The binder covers a surface formed by two helices and the neighboring loops and strands of a calcineurin-like phosphoesterase domain-containing protein from Roseobacteraceae. It is a nanobody, numbered sequentially along its chain. All structures and effects on binding here are computed, not measured.

Target: MKTWLIGCAHFGHWGIYKFTRDNGERLRPYADNPEDGDAYLMQRWQETIAPDDKVYVMGDVCISKKSLQLLEGLNGRLTLIKGNHDRFKLRDYLPYFDDILAEKEVAGCILSHRPIHPGSLPRHCFGNIHAHTHDRFVMMETAHGSVRDPRYFNTCVEVCDFRPVLLQTATNELARLNPKPPEKD

Starting nanobody: QVQLVESGGGLVQAGGSLRLSCAASESFSSIAAMGWFRQAPGPEREFVATITLRLNLTYYRNSVKGRFTISRDNAKNTVYLQMNNMKPEDTAVYYCAAIAPSTLGSSNRFAYWGQGTQVTVSS

Each candidate is built on, and compared with, the best design so far, called the baseline. Swapped residues belong to the binder, and the residues they touch belong to the target.

R54Q replaces a CDR2 arginine that hydrogen-bonds to Gln69 and forms a salt bridge with Glu72. The swap is predicted to be strongly deleterious. The model cannot place this candidate reliably, so the reason is uncertain, but the charge pairing may help anchor the loop.

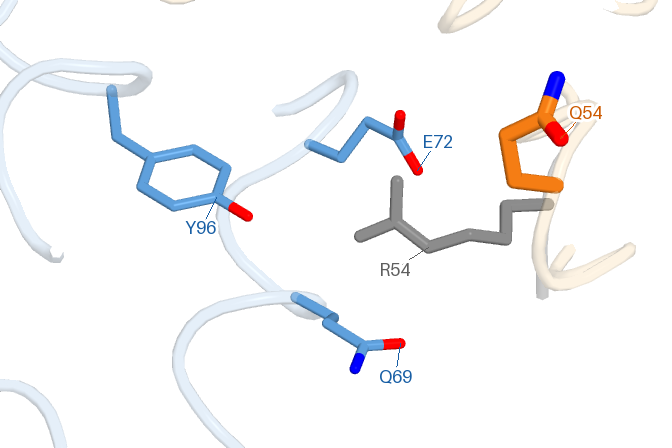
R54Q beside target Gln69, Glu72 and Tyr96, with the old side chain gray, the new one orange and target residues blue. Here and below, any dashes link polar atoms that lie close in one sampled model; only those that persist from model to model count as bonds in the text.

Y59F/P101R changes a CDR2 tyrosine lying against Met42 and Gln46, and a CDR3 proline with no consistent contact. The pair comes out far ahead in the prediction and becomes the baseline. Phe59 keeps the packing, while Arg101 forms a salt bridge with Glu72. The pose shifts, bringing binder Leu104 and Gly105 onto the target. Either swap could be responsible.

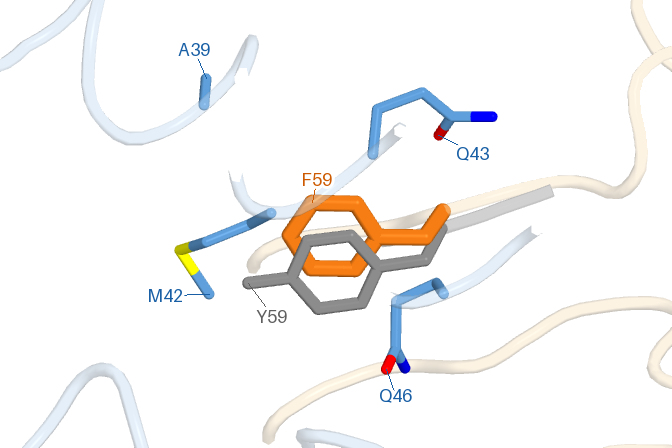
Y59F among target Ala39, Met42, Gln43 and Gln46.

S106T/R109Y alters two CDR3 residues. Ser106 only grazes Asp98, whereas Arg109, in the new pose, packs against Leu78 and hydrogen-bonds to the backbone of Leu71, Glu72, Leu74 and Gly76. This candidate ranks far lower. Thr106 remains marginal, and Tyr109 simply rests on Arg77. Losing arginine is the likelier cause, since its several hydrogen-bond donors suit the backbone carbonyls at the end of a helix.

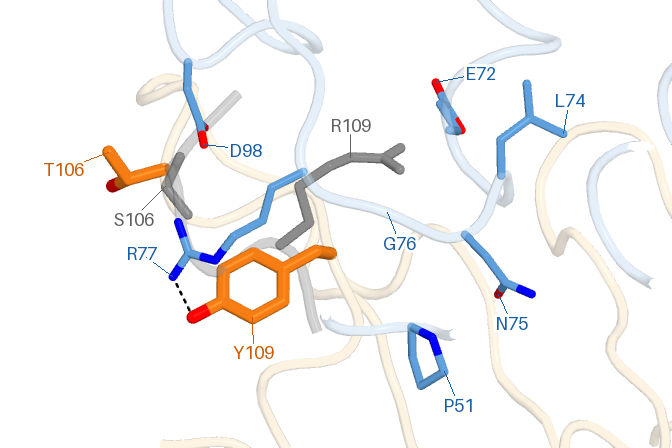
R109Y and S106T, with target Glu72, Leu74, Gly76, Arg77 and Asp98.

G105D puts an acid at a CDR3 glycine whose backbone hydrogen-bonds to those of Pro95 and Asp98. By the model, it is much less likely to bind. Asp105 finds no lasting contact, the pose moves, and binder Leu104 leaves Glu72 and Tyr96. Such close backbone pairing probably leaves little room for a side chain.

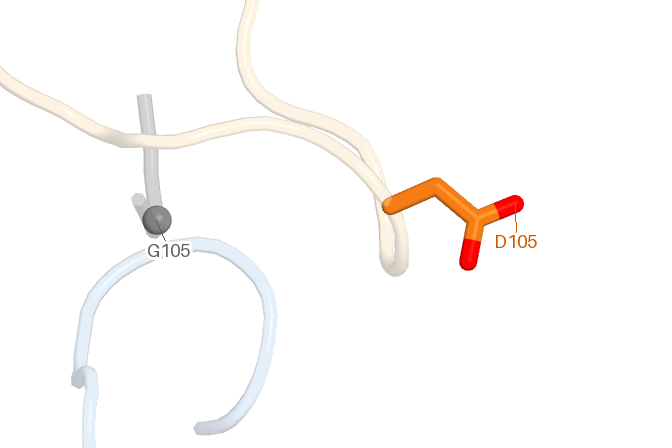
G105D, with the old binder laid onto the new pose and no target residue near enough to draw.

L55R/S107Y replaces a CDR2 leucine touching Gln69 and a CDR3 serine with a backbone hydrogen bond to Asp98. The predicted effect is neutral, and the baseline stays. Arg55 still packs against Gln69, while Tyr107 stacks against and hydrogen-bonds to Arg77, perhaps an even trade.

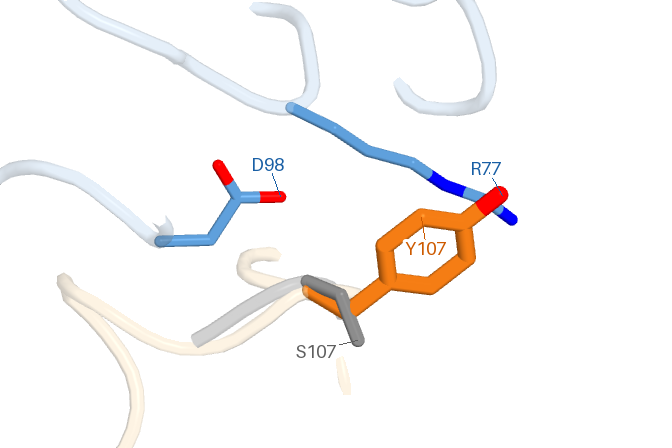
S107Y near target Arg77 and Asp98.

R54H/L104V removes the arginine paired with Glu72 and shortens the CDR3 leucine lying on Glu72 and Tyr96. The candidate falls far behind in the prediction. His54 hydrogen-bonds to Gln69 but makes no salt bridge, and Val104 just brushes Leu94. Both may contribute, though the result fits a need for positive charge at 54.

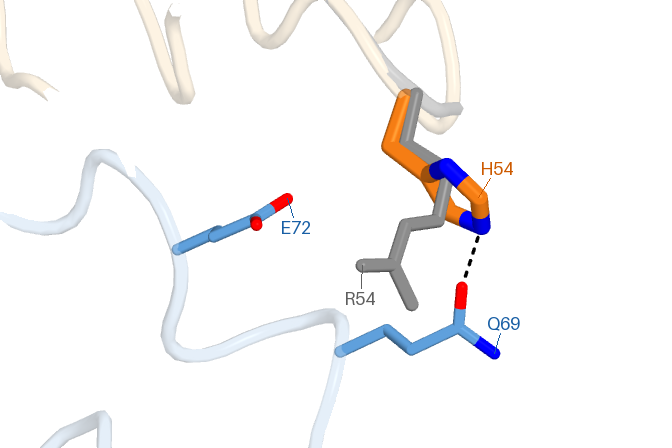
R54H beside target Gln69 and Glu72.

A32R/L104W enlarges a CDR1 alanine touching Glu72, along with the same leucine on Glu72 and Tyr96. It ranks lower. Arg32 reaches Pro95 and Tyr96, but the pose shifts, Trp104 has no stable partner, and binder Gly105 loses its backbone bonds. The added bulk may displace CDR3.

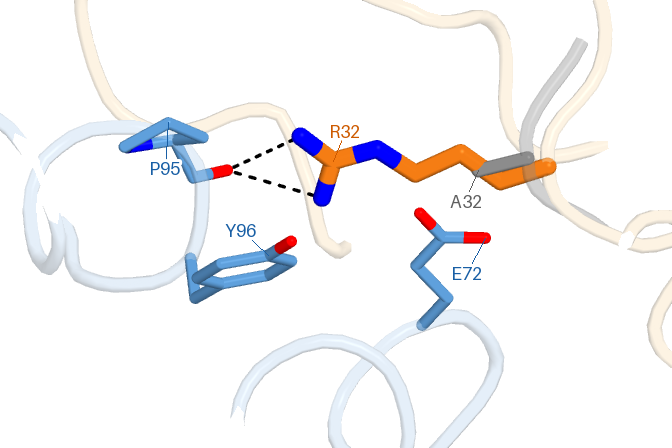
A32R with target Glu72, Pro95 and Tyr96.

I99L/G105S changes a CDR3 isoleucine resting on Gly73 and the glycine paired with Pro95 and Asp98. The combination is predicted to be strongly deleterious. Both new residues only skim the target, and the backbone pairing disappears. Even serine may be too large at 105, although Leu99 could share the blame.

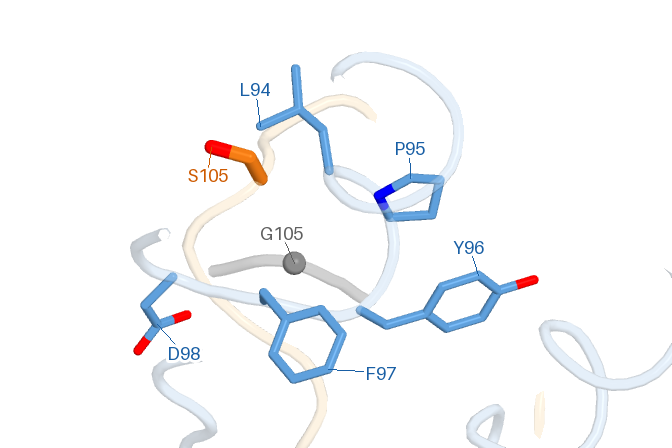
G105S along the target segment from Leu94 to Asp98.

L104H/R109V replaces the leucine on Glu72 and Tyr96 and the arginine bonded to the target backbone from Leu71 to Gly76. This candidate is far less likely to bind, by the model. His104 hardly reaches Leu94, and Val109 touches Arg77 with no side-chain donor to offer. New hydrogen bonds from binder Ser106 to Asp98 apparently cannot compensate.

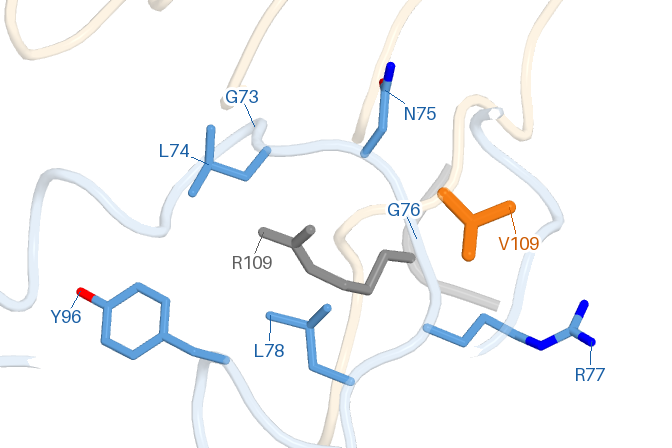
R109V near target Leu74, Gly76, Arg77, Leu78 and Tyr96.

G105K puts a lysine, on its own, at the glycine bonded to Pro95 and Asp98. It ranks much lower. Lys105 makes only glancing contact with Leu94, and binder Leu104 again loses its packing. With acidic, neutral and basic replacements all behind, the likely issue is room or backbone shape more than charge.

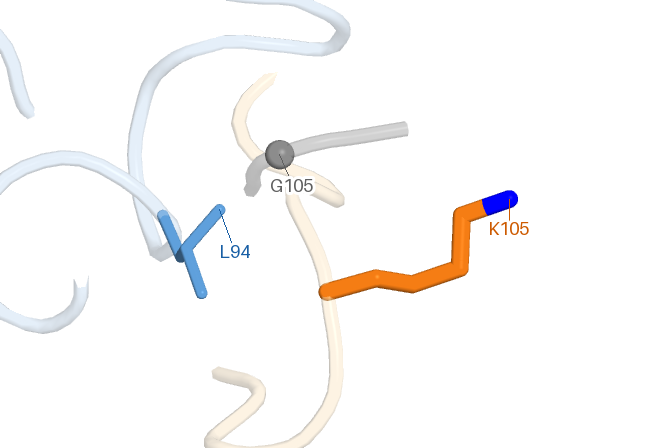
G105K near target Leu94, with the old binder laid onto the new pose.

R101F exchanges the CDR3 salt bridge to Glu72 for an aromatic ring. The swap is predicted to be beneficial and joins the baseline. Phe101 packs against Glu72. With binder Arg54 already pairing with that acid, nonpolar cover may serve better than a second charge.

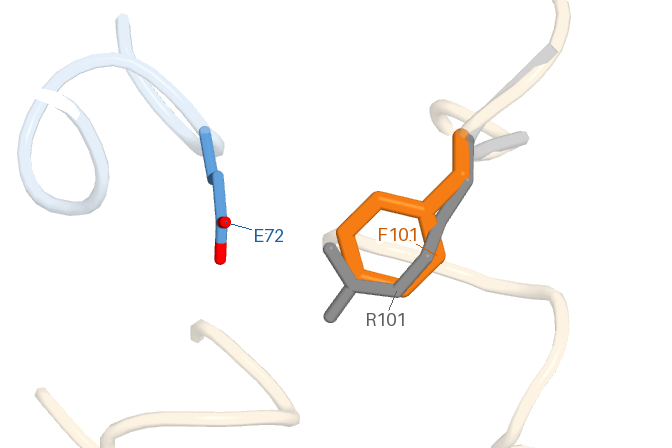
R101F against target Glu72.

A32P/F110L changes the alanine on Glu72 and a CDR3 phenylalanine touching Pro51 and Asn75. The pair comes out ahead in the prediction and is carried forward. Pro32 keeps the Glu72 contact, while Leu110 has no regular partner. Binder Ala33 and Thr52 now meet Gly73, and binder Leu57 meets Met42, though some polar contacts go. The nanobody may settle more snugly, but neither swap is isolated.

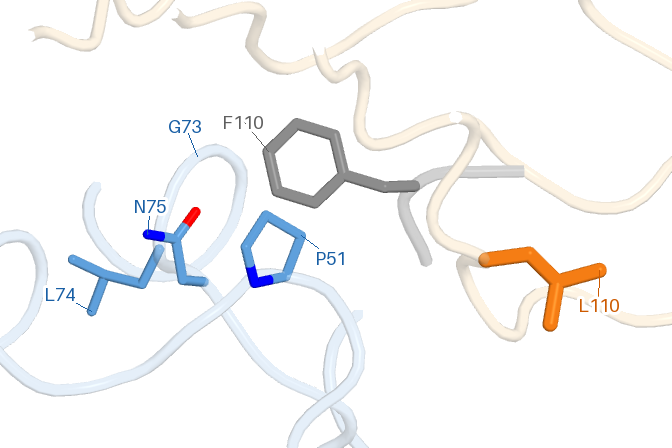
F110L near target Pro51, Gly73, Leu74 and Asn75.

L55Q makes polar the leucine lying on Gln69 and Leu70. It ranks about level, so leucine stays. Gln55 hydrogen-bonds to Glu72 and the Gln69 backbone, which seems to offset the lost packing.

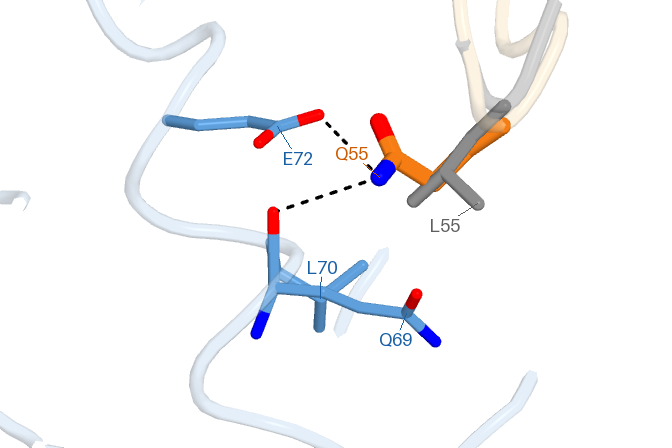
L55Q with target Gln69, Leu70 and Glu72.

N108T replaces a CDR3 asparagine that by now only brushes Phe97 and Asp98. The swap is predicted to be neutral and is not kept. Thr108 is similarly marginal at Asp98, so little appears to be at stake.

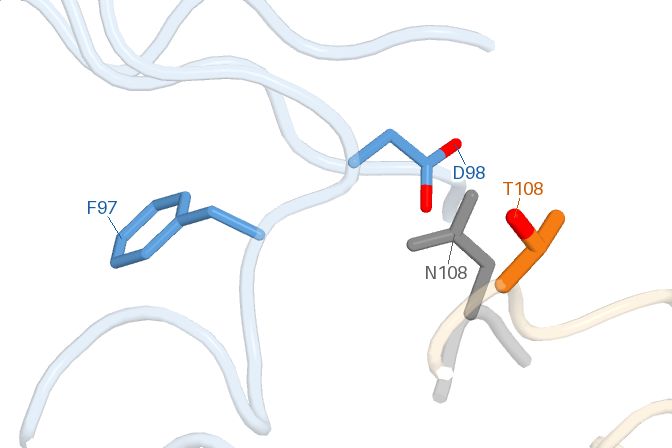
N108T near target Phe97 and Asp98.

P32A/F59Y restores two starting residues, where proline touches Glu72 and phenylalanine lies on Met42, Gln43 and Gln46. The ranking hardly moves, and the baseline stands. Both restored residues keep the same partners. This suggests that the earlier gains owe more to positions 101 and 110, although opposing effects could cancel here.

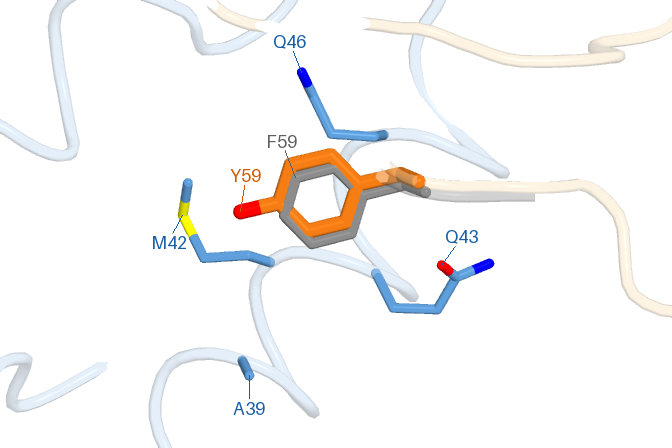
F59Y among target Ala39, Met42, Gln43 and Gln46.

The best design carries A32P/Y59F/P101F/F110L. It ranks far above the start, with a confidently predicted interface.

Final nanobody: QVQLVESGGGLVQAGGSLRLSCAASESFSSIPAMGWFRQAPGPEREFVATITLRLNLTFYRNSVKGRFTISRDNAKNTVYLQMNNMKPEDTAVYYCAAIAFSTLGSSNRLAYWGQGTQVTVSS

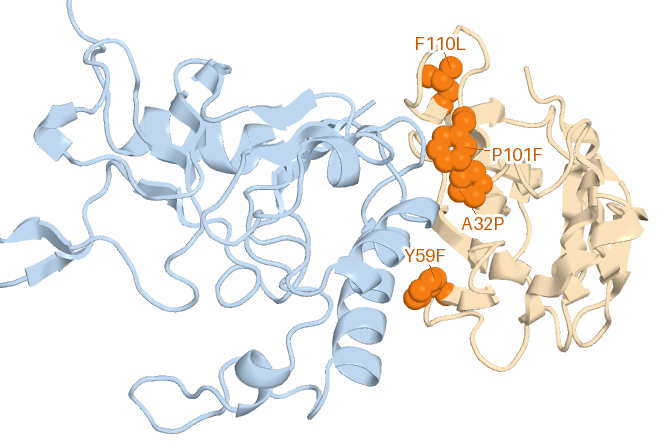
The final complex, with the target pale blue, the binder pale orange and side chains that differ from the start as orange spheres.

For this target, the predictions favor two binder arginines around one helix: Arg54 pairing with target Glu72, and Arg109 donating hydrogen bonds to the backbone at the helix end. The evidence for Arg109 comes only from paired swaps. An aromatic at binder position 59, phenylalanine or tyrosine, covers target Met42, Gln43 and Gln46, while framework Phe37 and Trp113 meet target Pro51.

In CDR3, the predictions favor Phe101 over arginine, Gly105, and, less certainly, Leu104 and Leu110. None of these is a clear contact in the final complex, so they may act partly through loop shape. Binder positions 55, 107 and 108 look tolerant, and 32 accepts alanine or proline. The changes to avoid are removing either arginine, adding a side chain at 105, and enlarging 32 and 104 together.